# A minibinder for a probable chorismate pyruvate-lyase

The target is a probable chorismate pyruvate-lyase from Pasteurellaceae, or possibly one domain of it.

Target sequence: MLDMVKKYRTLLQSAVWQQGATALSSPERDWLLGEQSLTAKLKQHCNLFQVELLQQGWQNELFGNESAVLSADETYWLREVFLYGDQQRWIFARTVIPAQLCQQFPQLLALGNKPLGEFLFEQKFARGKLEWSKMGDLAARRSVFTVQDSGLLVCELFLDDFGYLS

Starting minibinder, 90 residues: DHISKEEKAEIRAKAKELMKELRESGEPITEERLAKMLDEAAGGRKGPSVLFFTLMALVKHLDEFTEEQKKAFNENMTKVYARKMAELAQ

Predicted starting complex, target first:
């Protein structure tokens, strides 16, 4: 279990992020560039949707590709989860939240096993441009969600048991 | 609310001292201890900006902790911070 999470972090850390639909198949466009909440879409494709909290806490350093798209802050709230459909591990999700945004929305610190997407929608965060990356057989997407001039980053890595990309 | 440069320096210095003591003590990192640390580092100052600044001053030194200590700090401090923010909203 720990080895797999470290593998997923390493993949996201080395990811090269791209925009645009041209290089993607129809299923990939649907899942990587679809503007619907991923949580809502996943729930439509399974009978039992579950969130497993892997890690959350203050981190002072980011991946280089993360600092390129977020405003600088002294520290960040990091949240990593697995999302399950019908007891299959479908998504590794990594969220990076600048400390200033946690001050504005303290509820972000208390999500626990609750899906982040519901909070973002309720608080009317705007989704920025979706970017994607392919890393061997796996694919990921990311976007910055903003409110006013502040943003948080959500990365979602689609795992081997997720069968809808092909 | 506003925090002067002098107040920030006092909070930072105290936070550094308290985090070193916590890290080296070997004692459990409990909600009660973290609540006392926030109060002590803030020096009796009140307000949502002071509370957040004090938290950030403590968090600055978290990298020096073991992974087990970080987990306990993050888990319990989240509860303490939320409680203190709720008290300020009353």
């Amino acid at each position: 279990m720990l080895d797999m999470v470290k593998k997923y972090r390493t993949l996201l850390q080395s990811a090269v992020w791209q925009q645009g639909a041209t290089a993607l198949s129809s299923p990939e466009r649907d899942w990587l560039l679809g503007e619907q909440s991923l949580t809502a879409k996943l729930k439509q494709h399974c009978n039992l949707f579950q969130v497993e909290l892997l890690q959350q806490g203050w981190q002072n350093e980011l991946f280089g590709n993360e600092s390129a798209v977020l405003s600088a802050d002294e520290t960040y709230w990091l949240r990593e989860v697995f999302l399950y459909g019908d007891q299959q591990r479908w998504i590794f999700a990594r969220t990076v939240i600048p400390a200033q945004l946690c001050q504005q929305f303290p509820q972000l610190l208390a999500l626990g096993n609750k899906p982040l997407g519901e909070f973002l929608f309720e608080q009317k965060f705007a989704r920025g441009k979706l970017e994607w990356s392919k890393m061997g057989d796996l694919a990921a997407r990311r976007s910055v969600f903003t409110v006013q001039d502040s943003g948080l980053l959500v990365c979602e890595l689609f795992l081997d048991d997720f069968g809808y990309l092909s | 609310d506003h925090i002067s440069k002098e107040e920030k320096a006092e909070i930072r210095a105290k936070a550094k001292e308290l985090m070193k003591e916590l890290r080296e003590s070997g004692e459990p990192i409990t909600e009660e201890r973290l609540a006392k640390m926030l109060d002590e580092a803030a020096g009796g100052r009140k307000g949502p900006s002071v509370l957040f600044f004090t938290l950030m001053a403590l968090v600055k030194h978290l990298d020096e902790f073991t992974e087990e200590q970080k987990k306990a700090f993050n888990e319990n401090m989240t509860k303490v911070y939320a409680r203190k923010m709720a008290e300020l909203a009353q």

The target's site spans strand residues Q56, G57, W58 and W77, loop residues N60 and T75, and helical residues A99, C102, Q103, P106, L109 and A110. The binder faces it with helices 3 and 4.

Nothing here rests on binding measurements; every structure and effect is predicted. Each trial modifies the baseline, the best design so far.

## Trial 1: F52Y and D63I

On binder helix 3, F52 rests against target A99 and Q103, while D63 hydrogen-bonds to target N60. Changing them to tyrosine and isoleucine is predicted to weaken binding greatly. No reliable pose emerges to show which change is responsible, and neither is kept.

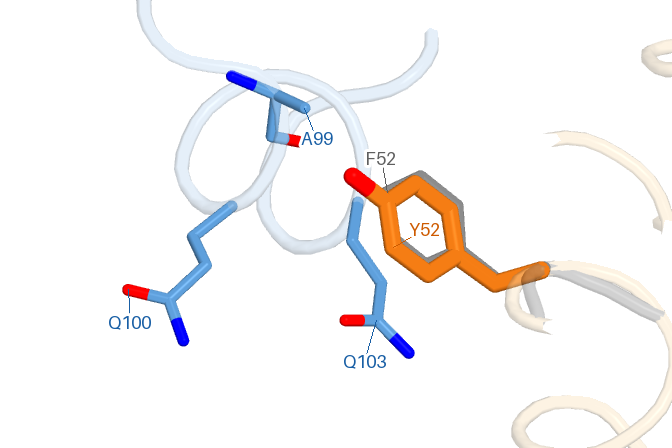
F52Y overlaid on the baseline pose near target A99, Q100 and Q103, with the old side chain gray, the new orange and target residues blue. The close-ups each come from a single predicted structure, whose polar contacts are dashed; the discussion ignores those that don't recur across predictions.

## Trial 2: F52Y

Alone, this change adds a hydroxyl to the binder ring lying against target A99 and Q103. The predicted loss is large, so F52 stays. Tyrosine keeps both contacts and even hydrogen-bonds to the backbone of A99. Stripping water from the hydroxyl may cost more than that bond repays.

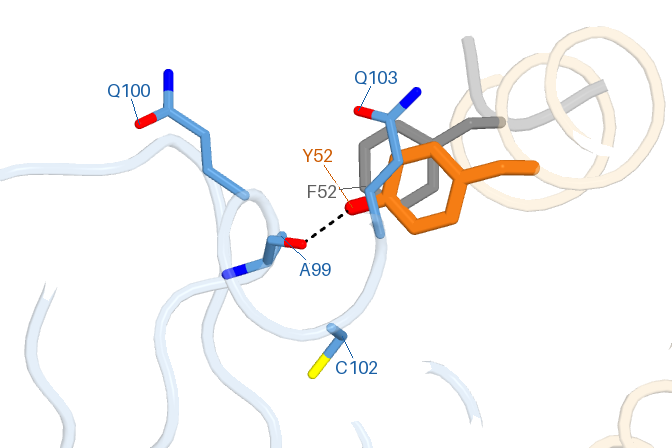
F52Y beside target A99, Q100, C102 and Q103.

## Trial 3: F52G and D63P

Glycine replaces the binder ring touching target A99 and Q103, and proline replaces the aspartate bonded to target N60. The modelled interaction gets much weaker, and both are discarded. G52 makes no lasting contact, P63 touches N60 without bonding, and in the shifted pose binder M56 and V59 leave target T75. Both new residues also tend to destabilize helices, which may contribute.

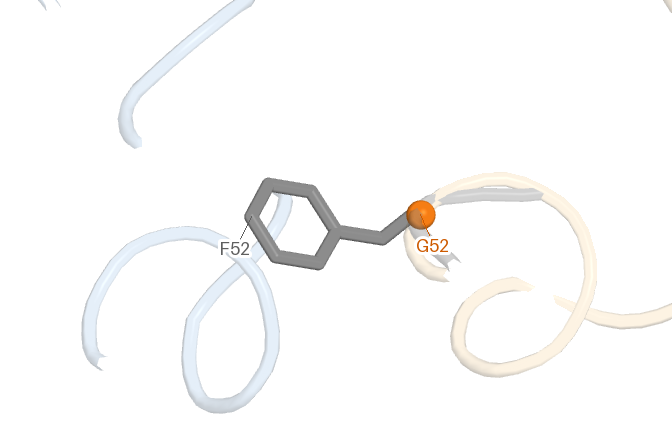
F52G, with the old binder overlaid on the new pose.

## Trial 4: F52L and L62S

Binder F52, against target A99 and Q103, becomes leucine, while L62, which grazes target W58, becomes serine. The pair is expected to reduce affinity sharply and is dropped. The binder cannot be placed with confidence, so reduced nonpolar surface is only a possible explanation.

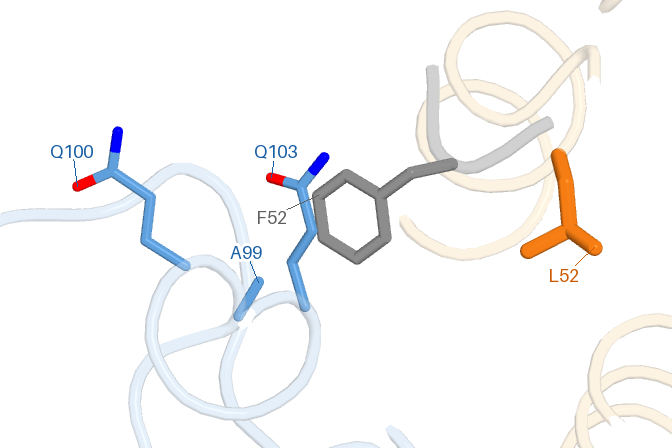
F52L overlaid on the baseline pose near target A99, Q100 and Q103.

## Trial 5: S49N and L58F

On helix 3, binder S49 only brushes target Q103, and binder L58 has no persistent target contact. Asparagine and phenylalanine here bring a predicted gain, and both enter the baseline. N49 hydrogen-bonds to Q103, while F58 remains off the interface. The amide's longer reach plausibly helps, although neither change is tested alone.

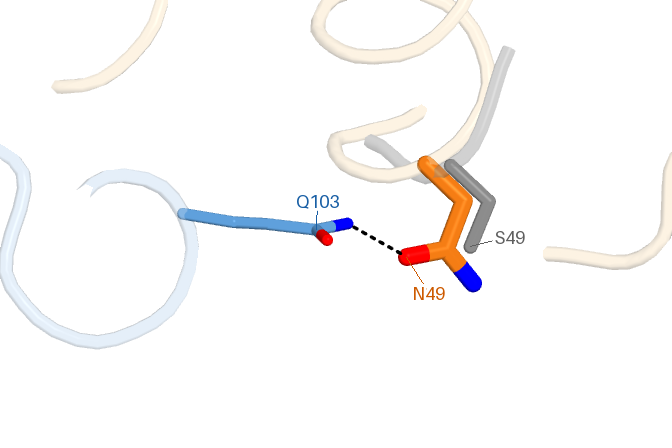
S49N beside target Q103.

## Trial 6: F52A and Y81F

Binder F52, touching target A99 and Q103, shrinks to alanine; Y81, on helix 4 against target L109, sheds its hydroxyl. Predicted binding falls steeply, and the baseline stands.

A52 now meets target P106, F81 touches P106 and L109, and helix 4 rearranges its contacts. The hydrogen bonds from binder N49 to target Q103 and from binder D63 to target N60 disappear. Scattered new contacts apparently cannot replace the ring and these bonds.

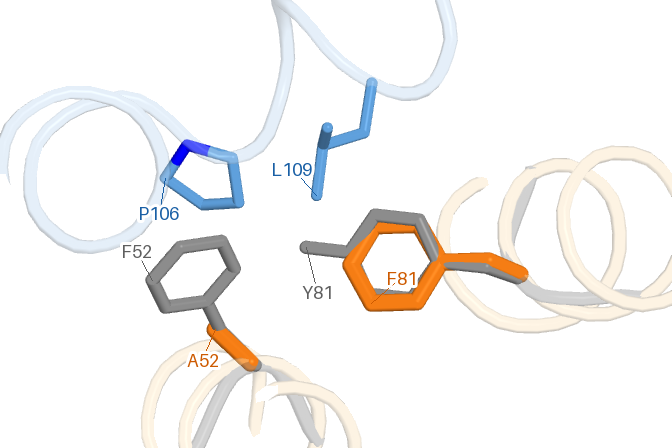
F52A and Y81F near target P106 and L109, with the old binder overlaid on the new pose.

## Trial 7: F52W and Y81F

Binder F52, against target A99 and Q103, grows to tryptophan, and Y81, against target L109, again becomes phenylalanine. This combination is predicted to strengthen binding and becomes the baseline.

W52 spans target W58, A99, C102 and Q103 and hydrogen-bonds to Q103, which loses its bond to binder N49. F81 stays on L109. Trial 6 differs only at position 52, so tryptophan clearly outperforms alanine, probably because indole combines a broad face with a hydrogen-bond donor. The contribution of Y81F remains unknown.

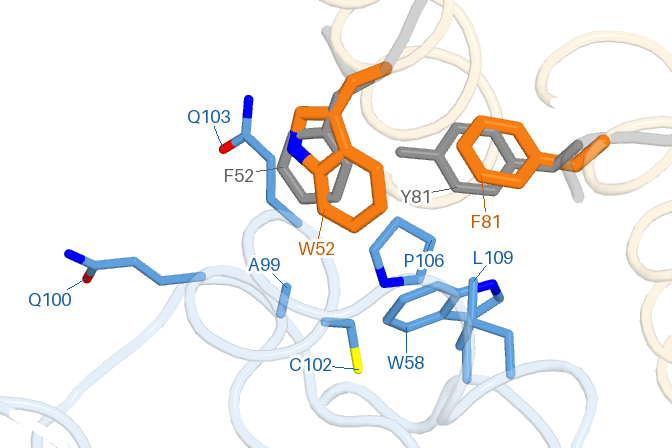
F52W and Y81F among target W58, A99, C102, Q103 and L109.

## Trial 8: W52I and N74Y

Isoleucine replaces binder W52, which bridges target W58 and the helix carrying Q103. Tyrosine replaces N74 on binder helix 4, which touches target G57 and hydrogen-bonds to the backbone of W58. A large predicted loss follows, and neither is retained. With no trustworthy pose, lost ring packing and crowding at the strand are conjectures.

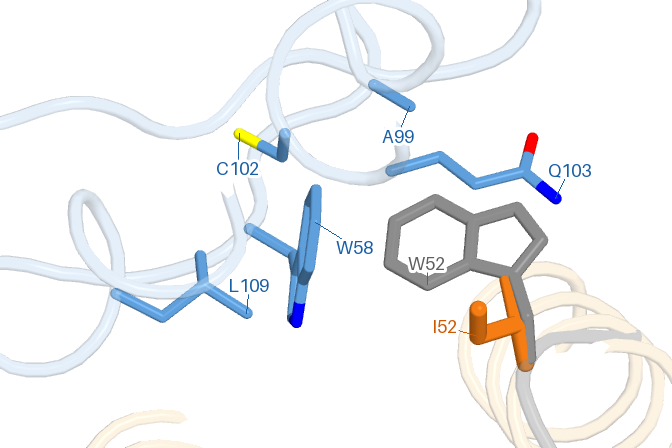
W52I overlaid on the baseline pose near target W58, A99, C102 and Q103.

## Trial 9: W52T and T78L

Binder W52, lying against target W58, A99, C102 and Q103, becomes threonine. T78 on helix 4, in light contact with target W77 and L109, becomes leucine. Expected affinity drops greatly, so the baseline holds. No dependable pose explains this, though threonine seems too small to cover the indole's patch.

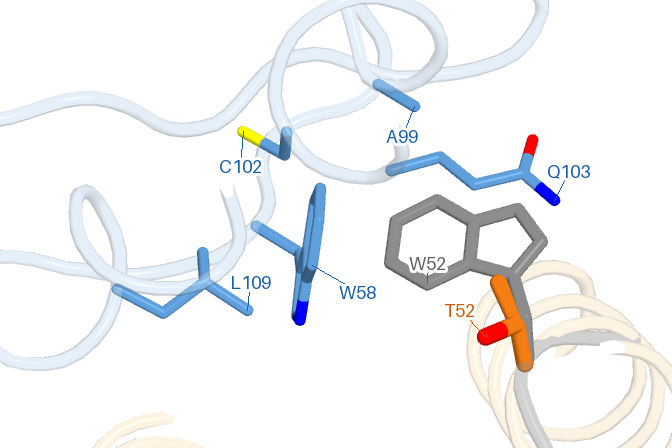
W52T overlaid on the baseline pose near target W58, A99, C102 and Q103.

## Trial 10: L55V and D63L

Binder L55 skims target W58, and binder D63 hydrogen-bonds to target N60. With valine and leucine in their places, the modelled interaction is far weaker, and both are set aside. V55 loses touch with the target and L63 meets N60 without bonding, although binder T78 settles against target W77. The lost polar pairing, valine's shorter reach, or both could be responsible.

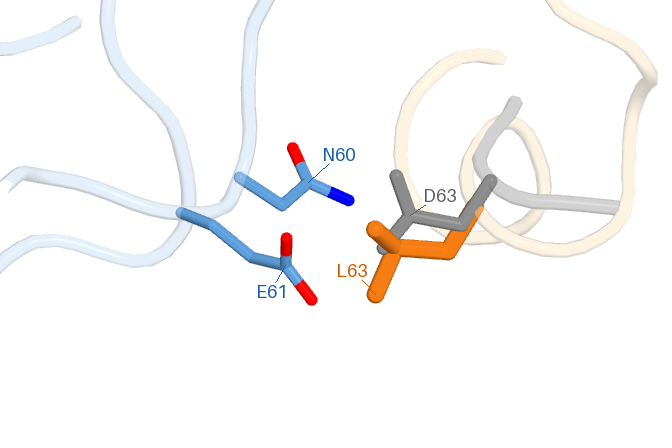
D63L beside target N60 and E61.

## Trial 11: W52F and V59T

Binder W52, bonded to target Q103 and touching W58, A99 and C102, returns to phenylalanine. Binder V59, against target W58 and T75, becomes threonine. The result is a large predicted loss, and neither is kept.

F52 lacks the Q103 bond and the A99 contact. T59 leaves T75 but gains a backbone hydrogen bond with target N60. A smaller ring and a polar group beside W58 may each carry a cost.

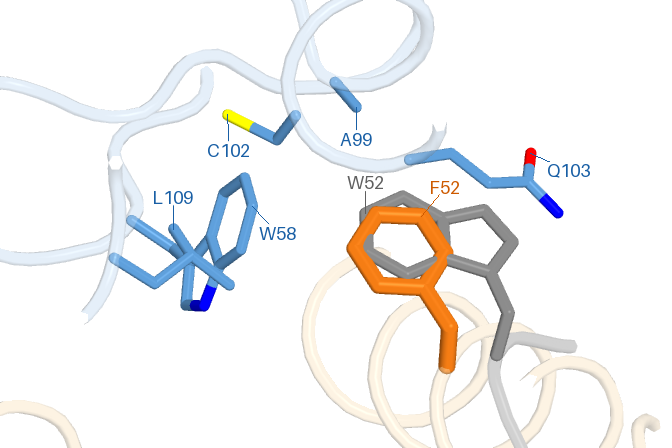
W52F among target W58, A99, C102, Q103 and L109.

## Trial 12: W52F and T78V

Phenylalanine again replaces the binder indole bonded to target Q103, while T78, just reaching target W77 and L109, becomes valine. Predicted binding is essentially unchanged, and the baseline remains.

F52 touches target A99, C102 and Q103, and V78 sits against W77 and L109. Binder N49 regains its Q103 bond, while binder D63 and N74 lose their hydrogen bonds to the target. Better nonpolar packing may offset the losses. Since W52F is tolerated here, suspicion in trial 11 shifts toward V59T.

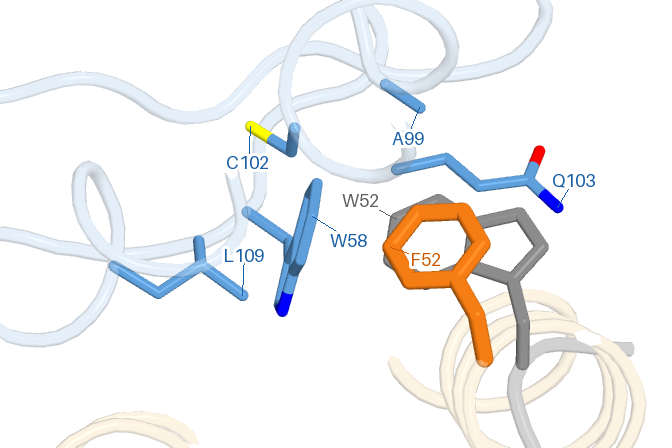
W52F beside target W58, A99, C102, Q103 and L109.

## Trial 13: A82L

Binder A82, on helix 4, makes no consistent contact with the target. Leucine here is expected to enhance affinity and joins the baseline. L82 reaches target P106 and A110, and binder M56 regains contact with target T75. This lone change earns the credit, probably because it covers a nonpolar patch beyond alanine's reach.

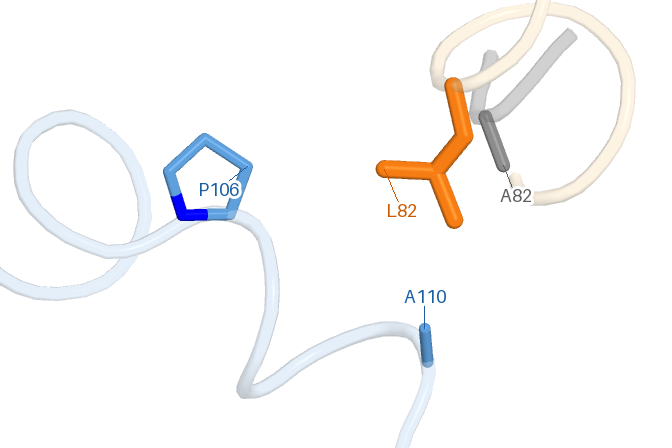
A82L beside target P106 and A110.

## Trial 14: M56F and N74S

Binder M56, against target W58 and T75, becomes phenylalanine. Binder N74, touching target G57 and bonded to the W58 backbone, becomes serine. The modelled interaction stays about level, so neither is adopted.

F56 additionally reaches target A99 and Q103, whereas S74 only grazes the strand. Binder W52 trades its A99 contact and Q103 bond for packing against target P106 and L109. Gains and losses may simply cancel.

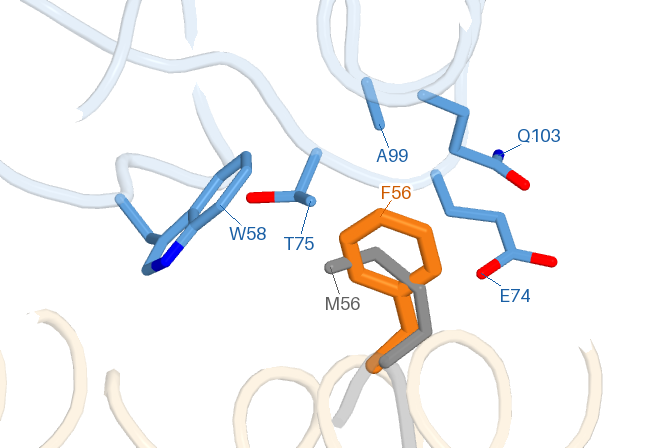
M56F among target W58, T75, A99 and Q103.

## Trial 15: W52N and N74L

Asparagine replaces the binder indole spanning target W58, A99, C102 and Q103, and leucine replaces the amide bonded to the W58 backbone. Together they are predicted to weaken binding severely, and the baseline is unchanged. The pose is too uncertain to interpret, though asparagine offers little packing surface and leucine's side chain cannot hydrogen-bond.

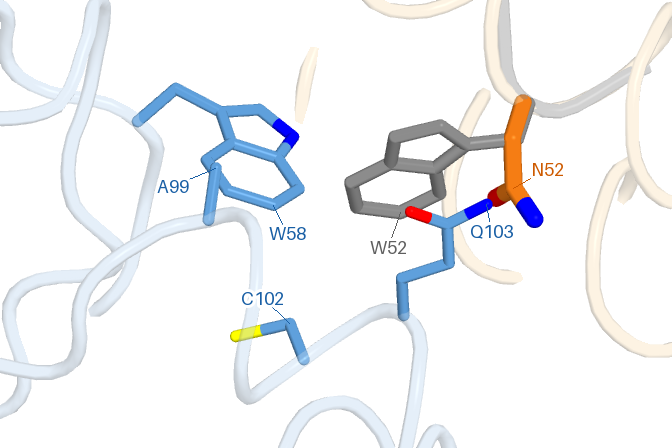
W52N overlaid on the baseline pose near target W58, A99, C102 and Q103.

## The design with S49N, F52W, L58F, Y81F and A82L

The trial 13 design ranks highest and is predicted to bind far more strongly than the start.

Final sequence: DHISKEEKAEIRAKAKELMKELRESGEPITEERLAKMLDEAAGGRKGPNVLWFTLMAFVKHLDEFTEEQKKAFNENMTKVFLRKMAELAQ

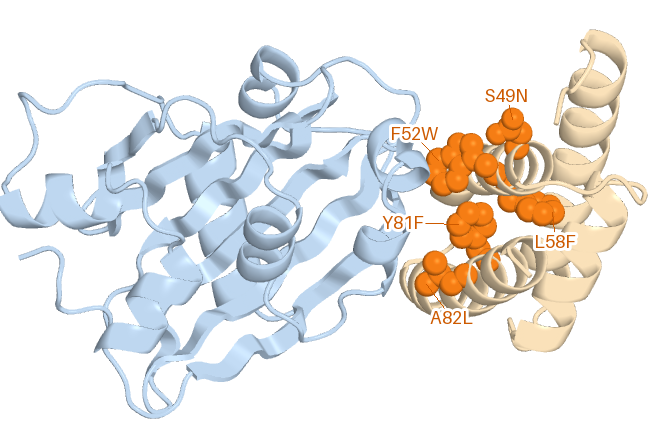
The final complex, with the target pale blue, the binder pale orange and side chains that differ from the start as orange spheres.

## What this target wants from a binder

The predictions favor a large aromatic at binder position 52, preferably tryptophan, covering target W58, A99, C102 and Q103. Phenylalanine can serve, but tyrosine fares poorly. So does every variant with a nonaromatic residue there, although each carries another change.

Nonpolar side chains suit the surrounding surface: binder M56 and V59 against target W58 and T75, binder F81 against target L109, and binder L82 against target P106 and A110. Binder T78 also meets L109, and valine appears tolerable there.

The best design keeps polar partners for target N60 and the W58 backbone in binder D63 and N74, though other contacts can apparently compensate for their bonds. The paired trials suggest avoiding a polar residue at binder position 59, nonpolar residues or proline at 63, and bulky ones at 74. An added hydrogen bond does not by itself ensure a predicted gain.